A tryptophan on a strand near the N-terminus marks one end of this site on a DUF1064 domain-containing protein from Pseudomonadota. The starting design, a 69-residue minibinder, lays its third helix against that ring and its second across the target's neighbouring leucines and loops. Every structure here is predicted, and every verdict on binding is computed from those structures rather than measured.

Target sequence: MAWYKFEGVKFRLADNTFYTPDFAVLLTGGALEAHEVKGHWQDDARAKIKIAADMYPLRFVAVQSLPKKAGGGWKVEAF

Starting binder sequence: QKSVEELADEATDAFGEEIRDEPLPPLLRALFRNLLLMLYRSARSDEERREAYAEAVGIVRAVIEAMRQ

A model of the two together, with the target as the first chain:
Amino acid sequence: MAWYKFEGVKFRLADNTFYTPDFAVLLTGGALEAHEVKGHWQDDARAKIKIAADMYPLRFVAVQSLPKKAGGGWKVEAF
Amino acid sequence: QKSVEELADEATDAFGEEIRDEPLPPLLRALFRNLLLMLYRSARSDEERREAYAEAVGIVRAVIEAMRQ
């Protein structure tokens, strides 16, 4: 991971319709990803992430912390 | 006939020459190339490749702006 920024990149989905993922993440190999933290969904954000994943050539994921029962860690859902 | 990789490399060099005020850091060159590789794989025409180039430029410029903030 080379760089990340909270709400770092805003994506246009349509006229006057935008989607700002929780994090923009740039990996050391030059891959750009968009991460949503699933315990903090804004209204309509799930619909927007699906649209963005269809429109833009990068990986969009939602991440959710796992409960202690599952050993902690993170669950990743890709779109 | 040129491969997707050759087309992406040529476009990445052209973009780097277009940005004369400040050289594109290697990481951002890699980002631009990766975006083109993904977009050019599904492009069926020169028009779609031109659109892919414009989209990749837009994304890289957005990342540059975010890094400056």

Substitutions are always in the binder. Each mutant is made from, and compared with, the working design, meaning the best so far.

## Mutant 1: A30R, M67A

Ala30 in helix 2 grazes target Gly29 and Gly30, while Met67 in helix 3 rests on target Trp3. Put simply, the pair is predicted to make the binder stick far less tightly. No reliable pose emerges, and neither substitution can be blamed alone.

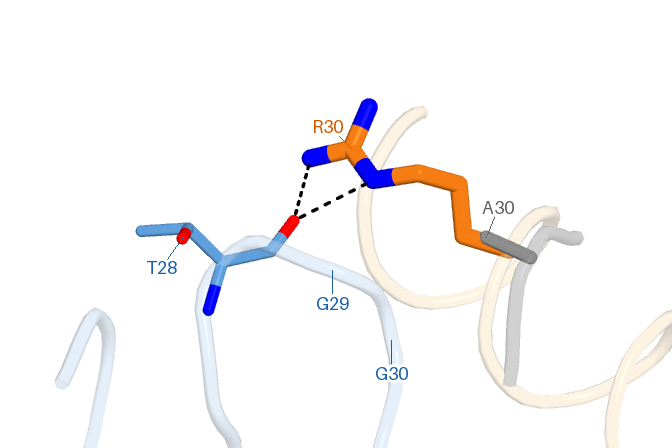
A30R beside target Thr28, Gly29 and Gly30, with the old side chain gray, the new one orange and target residues blue. These views use one predicted model apiece and draw its polar contacts as dashes; a bond that most other predictions lack is treated as absent in the text.

## Mutant 2: L39V, M67W

Leu39 in helix 2 lies against target Pro57, and Met67 against target Trp3. According to the prediction, these substitutions make the binder worse at holding the target. Both contacts survive, and binder Glu55 gains one with target Tyr56, so the contacts do not explain the loss.

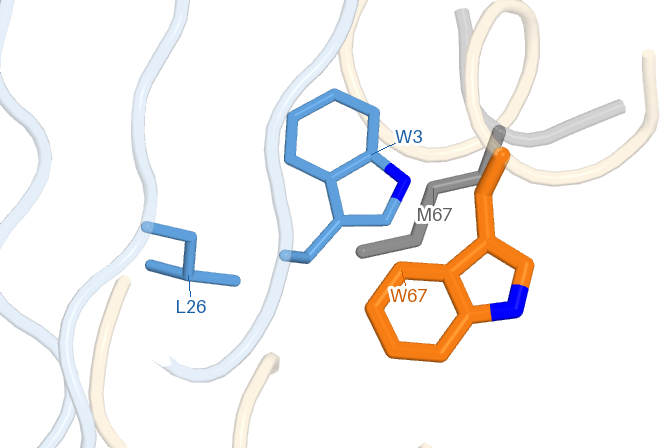
M67W with target Trp3 and Leu26.

## Mutant 3: S42R

Ser42 in helix 2 has no lasting contact with the target. I'd call S42R a predicted loser for binding. The arginine only brushes target Asp54 and Pro57, perhaps too little to repay confining a long, flexible side chain.

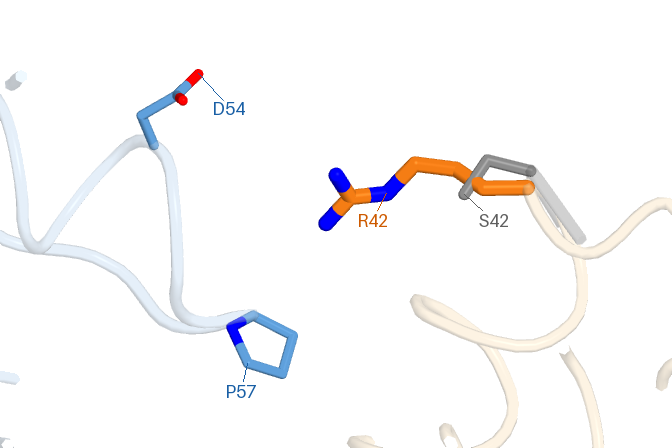
S42R with target Asp54 and Pro57.

## Mutant 4: M67F

Met67, the partner of target Trp3, now changes alone. Predicted binding under M67F is severely impaired. The binder has no dependable placement; a flexible methionine may fit against the indole in a way a rigid ring cannot.

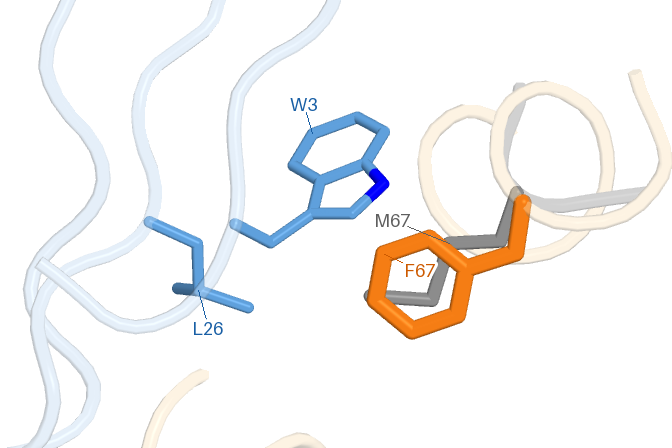
M67F with target Trp3 and Leu26.

## Mutant 5: Q69R

Gln69, at the binder's C-terminal tip, just reaches target Lys5. Put simply, Q69R is expected to loosen the binder's grip. Arg69 forms backbone hydrogen bonds with target Lys5 and Gly8, but also brings its positive charge close to that lysine. The repulsion plausibly outweighs the bonds.

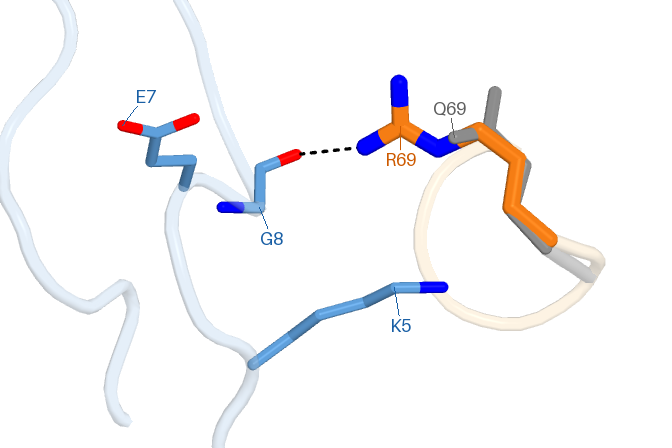
Q69R with target Lys5, Glu7 and Gly8.

## Mutant 6: L27F, L39F, Q69G

Leu27 in helix 2 sits against target Leu26 and Thr28, Leu39 meets target Pro57, and Gln69 grazes target Lys5. According to the prediction, the trio makes the binder much worse at holding the target. There is no trustworthy pose to show which substitution is responsible.

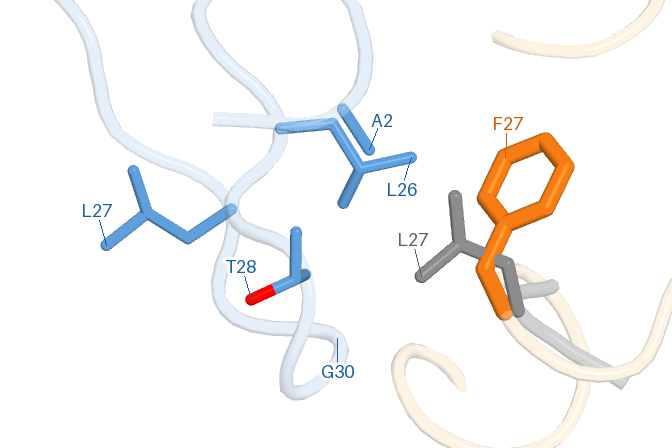
L27F, overlaid on the working design's pose, with target Leu26, Leu27 and Thr28.

## Mutant 7: N34Q, E55A

Asn34 in helix 2 hydrogen-bonds to the backbone of target Gly29 and Gly30. Glu55 in helix 3 skims target Met55, Tyr56 and Pro57. I'd call this pair a heavy loser for predicted binding. The complex cannot be placed with confidence, and either substitution could be the cause.

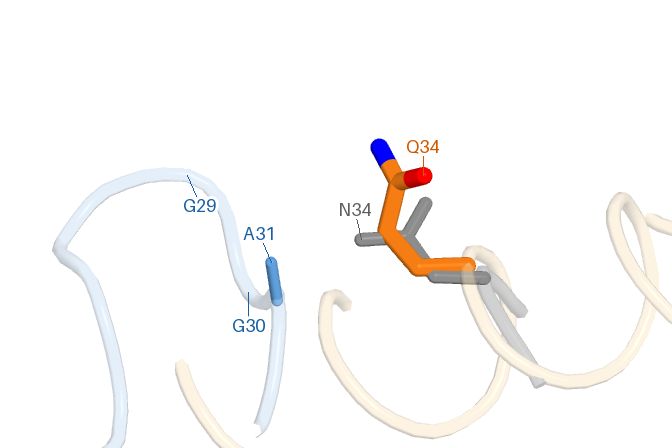
N34Q with target Gly29, Gly30 and Ala31.

## Mutant 8: N34R

Asn34, with its bonds to target Gly29 and Gly30, is replaced on its own. Computed binding under N34R is improved. Arg34 lies along target Gly30 and Ala31, whose small size probably lets its long side chain settle close to the backbone. N34R enters the working design.

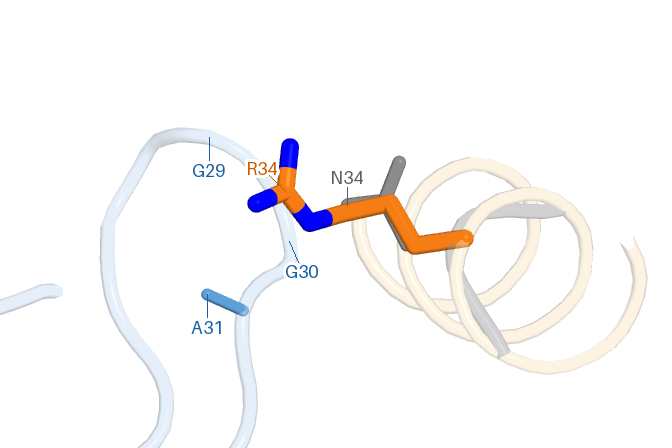
N34R with target Gly29, Gly30 and Ala31.

## Mutant 9: A30Y, M67F

Ala30 lightly touches target Gly29 and Gly30, and Met67 leans on target Trp3. Put simply, the modelled binder sticks far less tightly with these substitutions. No convincing pose appears. M67F does similar damage alone in mutant 4, so this says little about the tyrosine.

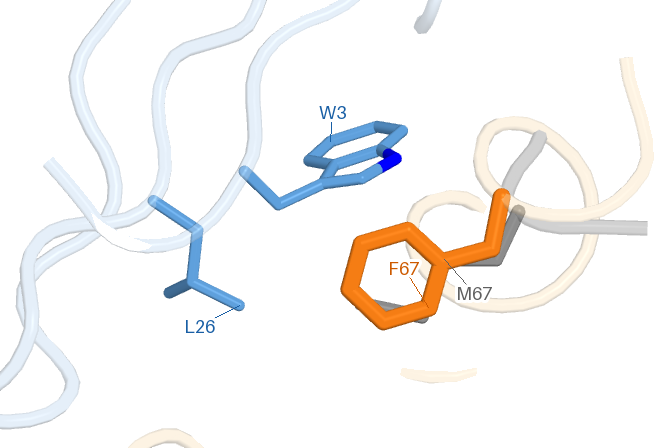
M67F, overlaid on the working design's pose, with target Trp3 and Leu26.

## Mutant 10: L27I

Binder Leu27 nestles against target Leu26 and Thr28. According to the prediction, L27I makes the binder far worse at holding the target. Isoleucine keeps both partners and adds target Gly30, so the contacts leave this large drop unexplained.

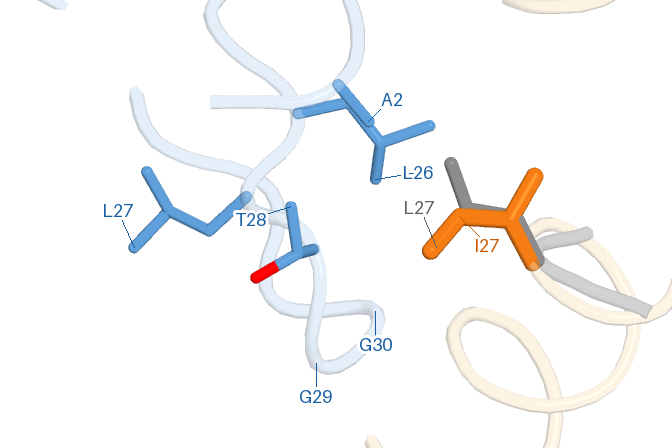
L27I with target Leu26, Thr28 and Gly30.

## Mutant 11: L27V

The same leucine, on target Leu26 and Thr28, becomes the shorter valine. I'd call L27V a big loser for predicted binding. Val27 still meets both residues. Like isoleucine, it branches next to the backbone, a shape that may sit poorly in this version of the helix.

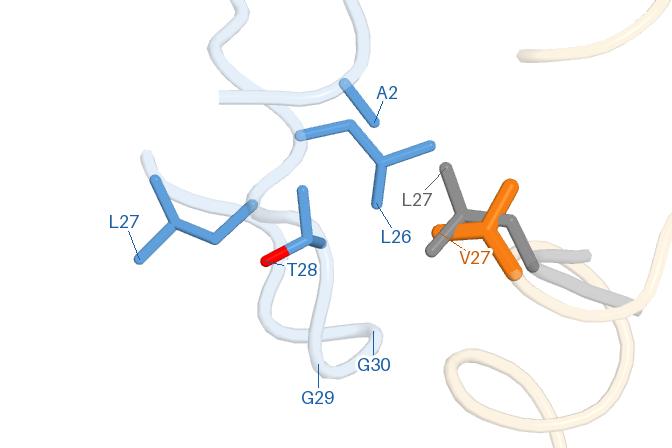
L27V with target Leu26, Thr28 and Gly30.

## Mutant 12: A62Q

Ala62 in helix 3 makes only glancing contact with target Gly8 and Val9. Predicted binding under A62Q is roughly preserved. Gln62 presses on target Val9 and hydrogen-bonds to the backbone of target Lys10, and binder Glu55 picks up target Tyr56. However, binder Leu35 and Ile59 leave target Pro57, and binder Val63 leaves target Leu32. Gains and losses seem to cancel, and the working design is unchanged.

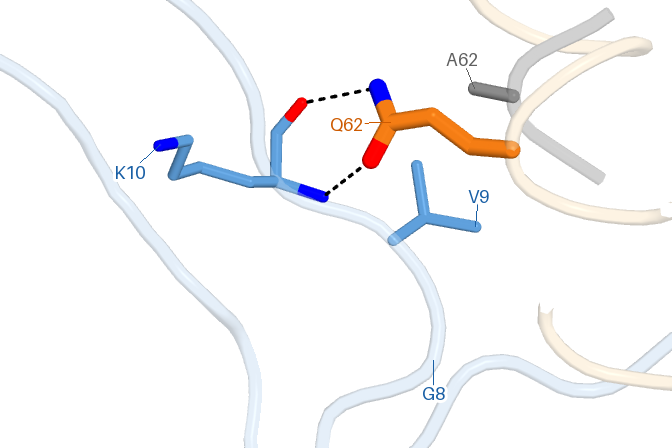
A62Q with target Gly8, Val9 and Lys10.

## Mutant 13: R34Y

Arg34 runs across target Gly30 and Ala31. Put simply, R34Y is predicted to weaken the hold greatly. The binder finds no reliable pose, suggesting that a stiff ring cannot follow this turn of the target as arginine does.

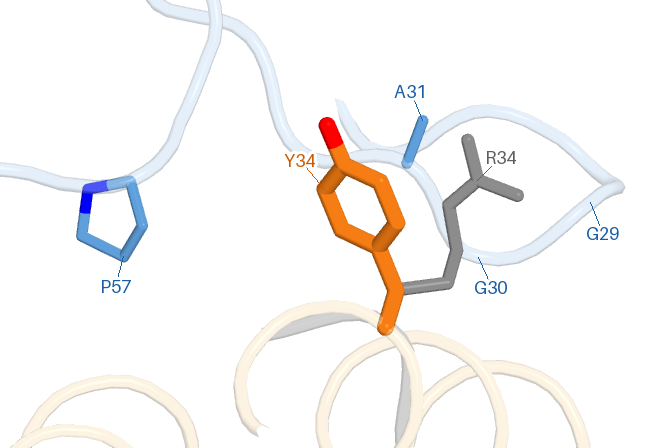
R34Y, overlaid on the working design's pose, with target Gly29, Gly30, Ala31 and Pro57.

## Mutant 14: M38G, L39F, G58D

Met38 and Leu39 in helix 2 both rest on target Pro57, while Gly58 in helix 3 has no steady partner. According to the prediction, the three substitutions make the binder better at holding the target.

Phe39 stays on the proline, Gly38 scarcely reaches it, and Asp58 remains unengaged. Binder Glu55 and Ile59 gain contact with target Tyr56, binder Leu35 and Ile59 lose target Pro57, and binder Leu31 loses target Gly30. Removing the methionine may make room for the ring and shift the helices toward the tyrosine, though no substitution is isolated. All three are carried forward.

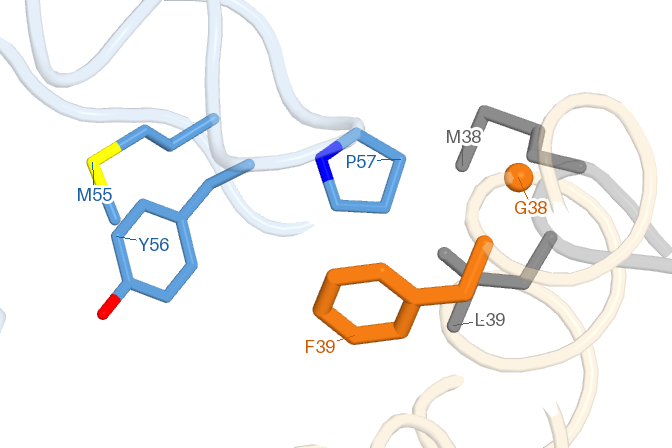
L39F and M38G with target Met55, Tyr56 and Pro57.

## Mutant 15: G38K, A66G, Q69I

Gly38 brushes target Pro57, Ala66 in helix 3 fits against target Trp3 and Gly8, and Gln69 grazes target Lys5. I'd call this set a major loser for modelled binding. No dependable pose remains. Crowding at position 38 and a helix loosened by Gly66 are both possible causes.

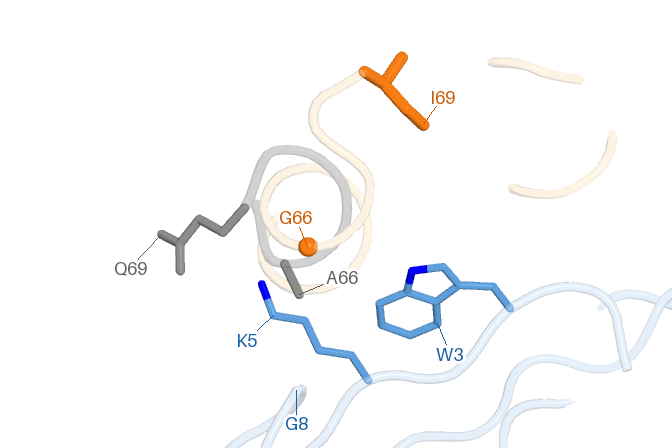
A66G and Q69I with target Trp3, Lys5 and Gly8.

## Mutant 16: A62Q

In the current working design, Ala62 still only skims target Gly8 and Val9. Predicted binding under A62Q is improved this time. Gln62 lies against target Val9 and Lys10 and hydrogen-bonds to the latter's backbone. Only the packing of binder Glu55 against target Tyr56 is lost, so the gain apparently costs less than in mutant 12. A62Q is kept.

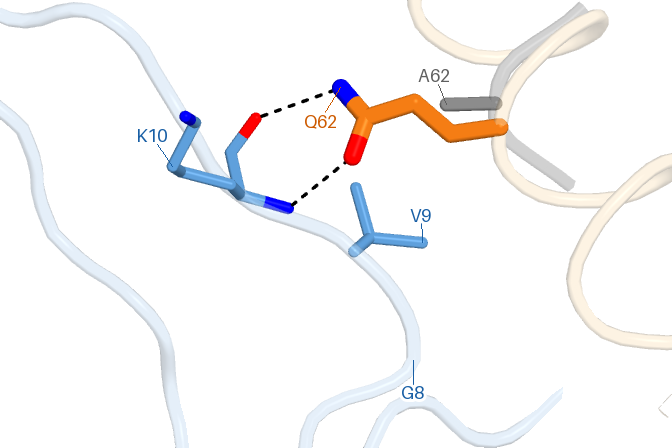
A62Q with target Gly8, Val9 and Lys10.

## Mutant 17: M67E

Met67 offers target Trp3 a nonpolar surface. Put simply, M67E is expected to make the binder stick less tightly. Glu67 both touches and hydrogen-bonds to the tryptophan, and binder Ala66 and Gln69 gain contacts with target Lys5. Stripping water from a carboxylate beside the ring may cost more than these additions return.

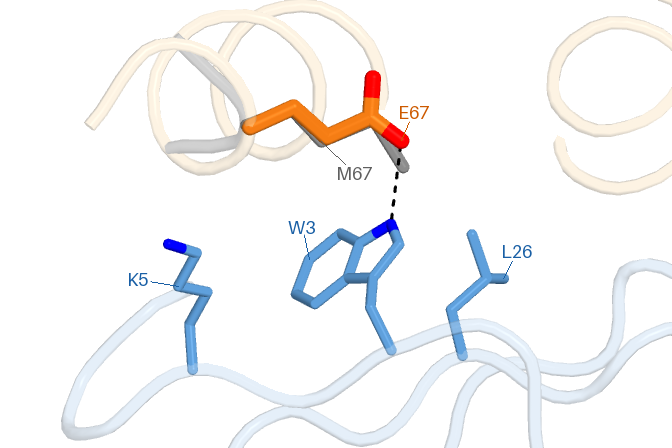
M67E with target Trp3, Lys5 and Leu26.

## Mutant 18: L27I, S42R

Binder Leu27 contacts target Leu26 and Thr28, and Ser42 has no regular partner. According to the prediction, the pair makes the binder better at holding the target. Ile27 keeps the leucine's contacts, and Arg42 hydrogen-bonds to the backbone of target Asp54.

Each substitution is a loss alone in an earlier design. The intervening changes at positions 38 and 39 may help the arginine reach its partner, but the credit cannot be divided. Both join the working design.

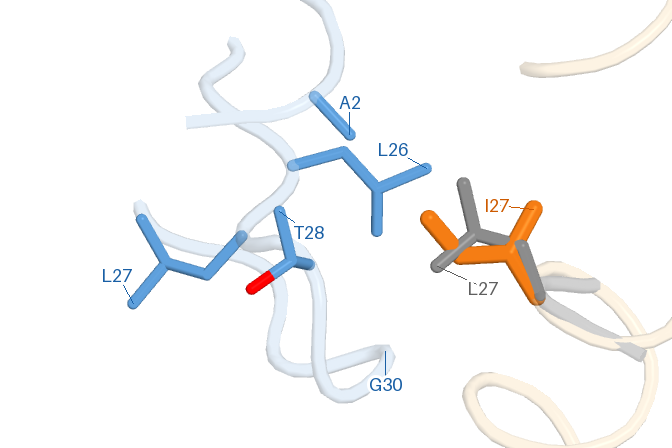
L27I with target Leu26, Thr28 and Gly30.

## Mutant 19: F39W

Phe39 now covers target Tyr56 and Pro57. I'd call F39W about neutral for predicted binding. Trp39 keeps both contacts and hydrogen-bonds to the backbone of target Met55, and binder Leu35 regains target Pro57. In exchange, binder Glu55 loses its hydrogen bond to target Tyr56, and binder Ala66 leaves target Gly8. The trade looks even, and Phe39 stays.

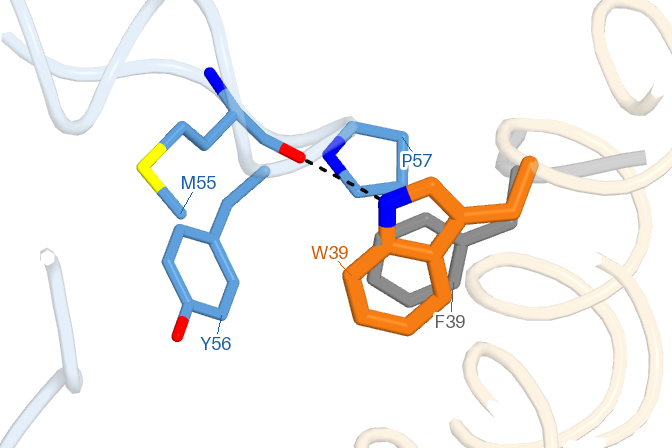
F39W with target Met55, Tyr56 and Pro57.

## The final design

The best design overall is mutant 18, which carries L27I, N34R, M38G, L39F, S42R, G58D and A62Q. It is predicted to bind far better than the start, and its interface is modelled with confidence.

Final binder sequence: QKSVEELADEATDAFGEEIRDEPLPPILRALFRRLLLGFYRRARSDEERREAYAEAVDIVRQVIEAMRQ

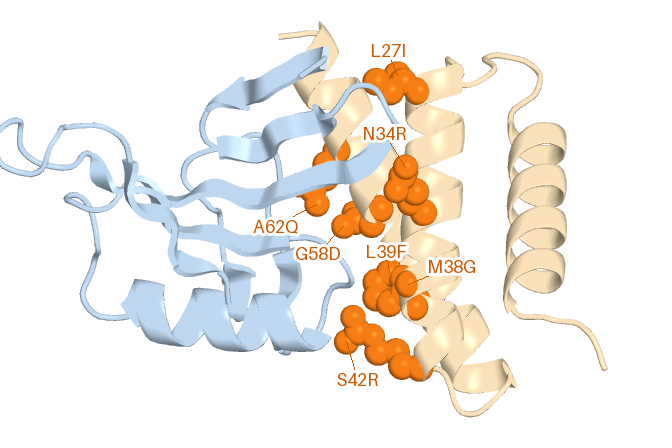
The whole final complex, with the target pale blue, the binder pale orange and side chains that differ from the start as orange spheres.

## What this target wants

The predictions favor nonpolar packing combined with long polar side chains that reach the target's backbone. On helix 2, aliphatic Ile27 and Leu31 cover the patch around target Leu26, and an aromatic residue at position 39 covers target Tyr56 and Pro57, here with glycine beside it at 38. Binder Arg34 and Arg42 bond to the backbone of target Gly29 and Asp54, respectively.

On helix 3, Glu55 forms a salt bridge with target Arg12 and a hydrogen bond with target Tyr56. Ile59 fits against target Phe11 and Tyr56, and Gln62 bonds to the backbone of target Lys10. Nonpolar Val63, Ala66 and Met67 gather around target Trp3.

The predictions disfavor an aromatic or acidic replacement for binder Met67, tyrosine at position 34, valine at 27, and positive charge beside target Lys5. L27I, S42R and A62Q fare differently depending on the rest of the binder, so a substitution set aside once can be worth retesting after the interface changes.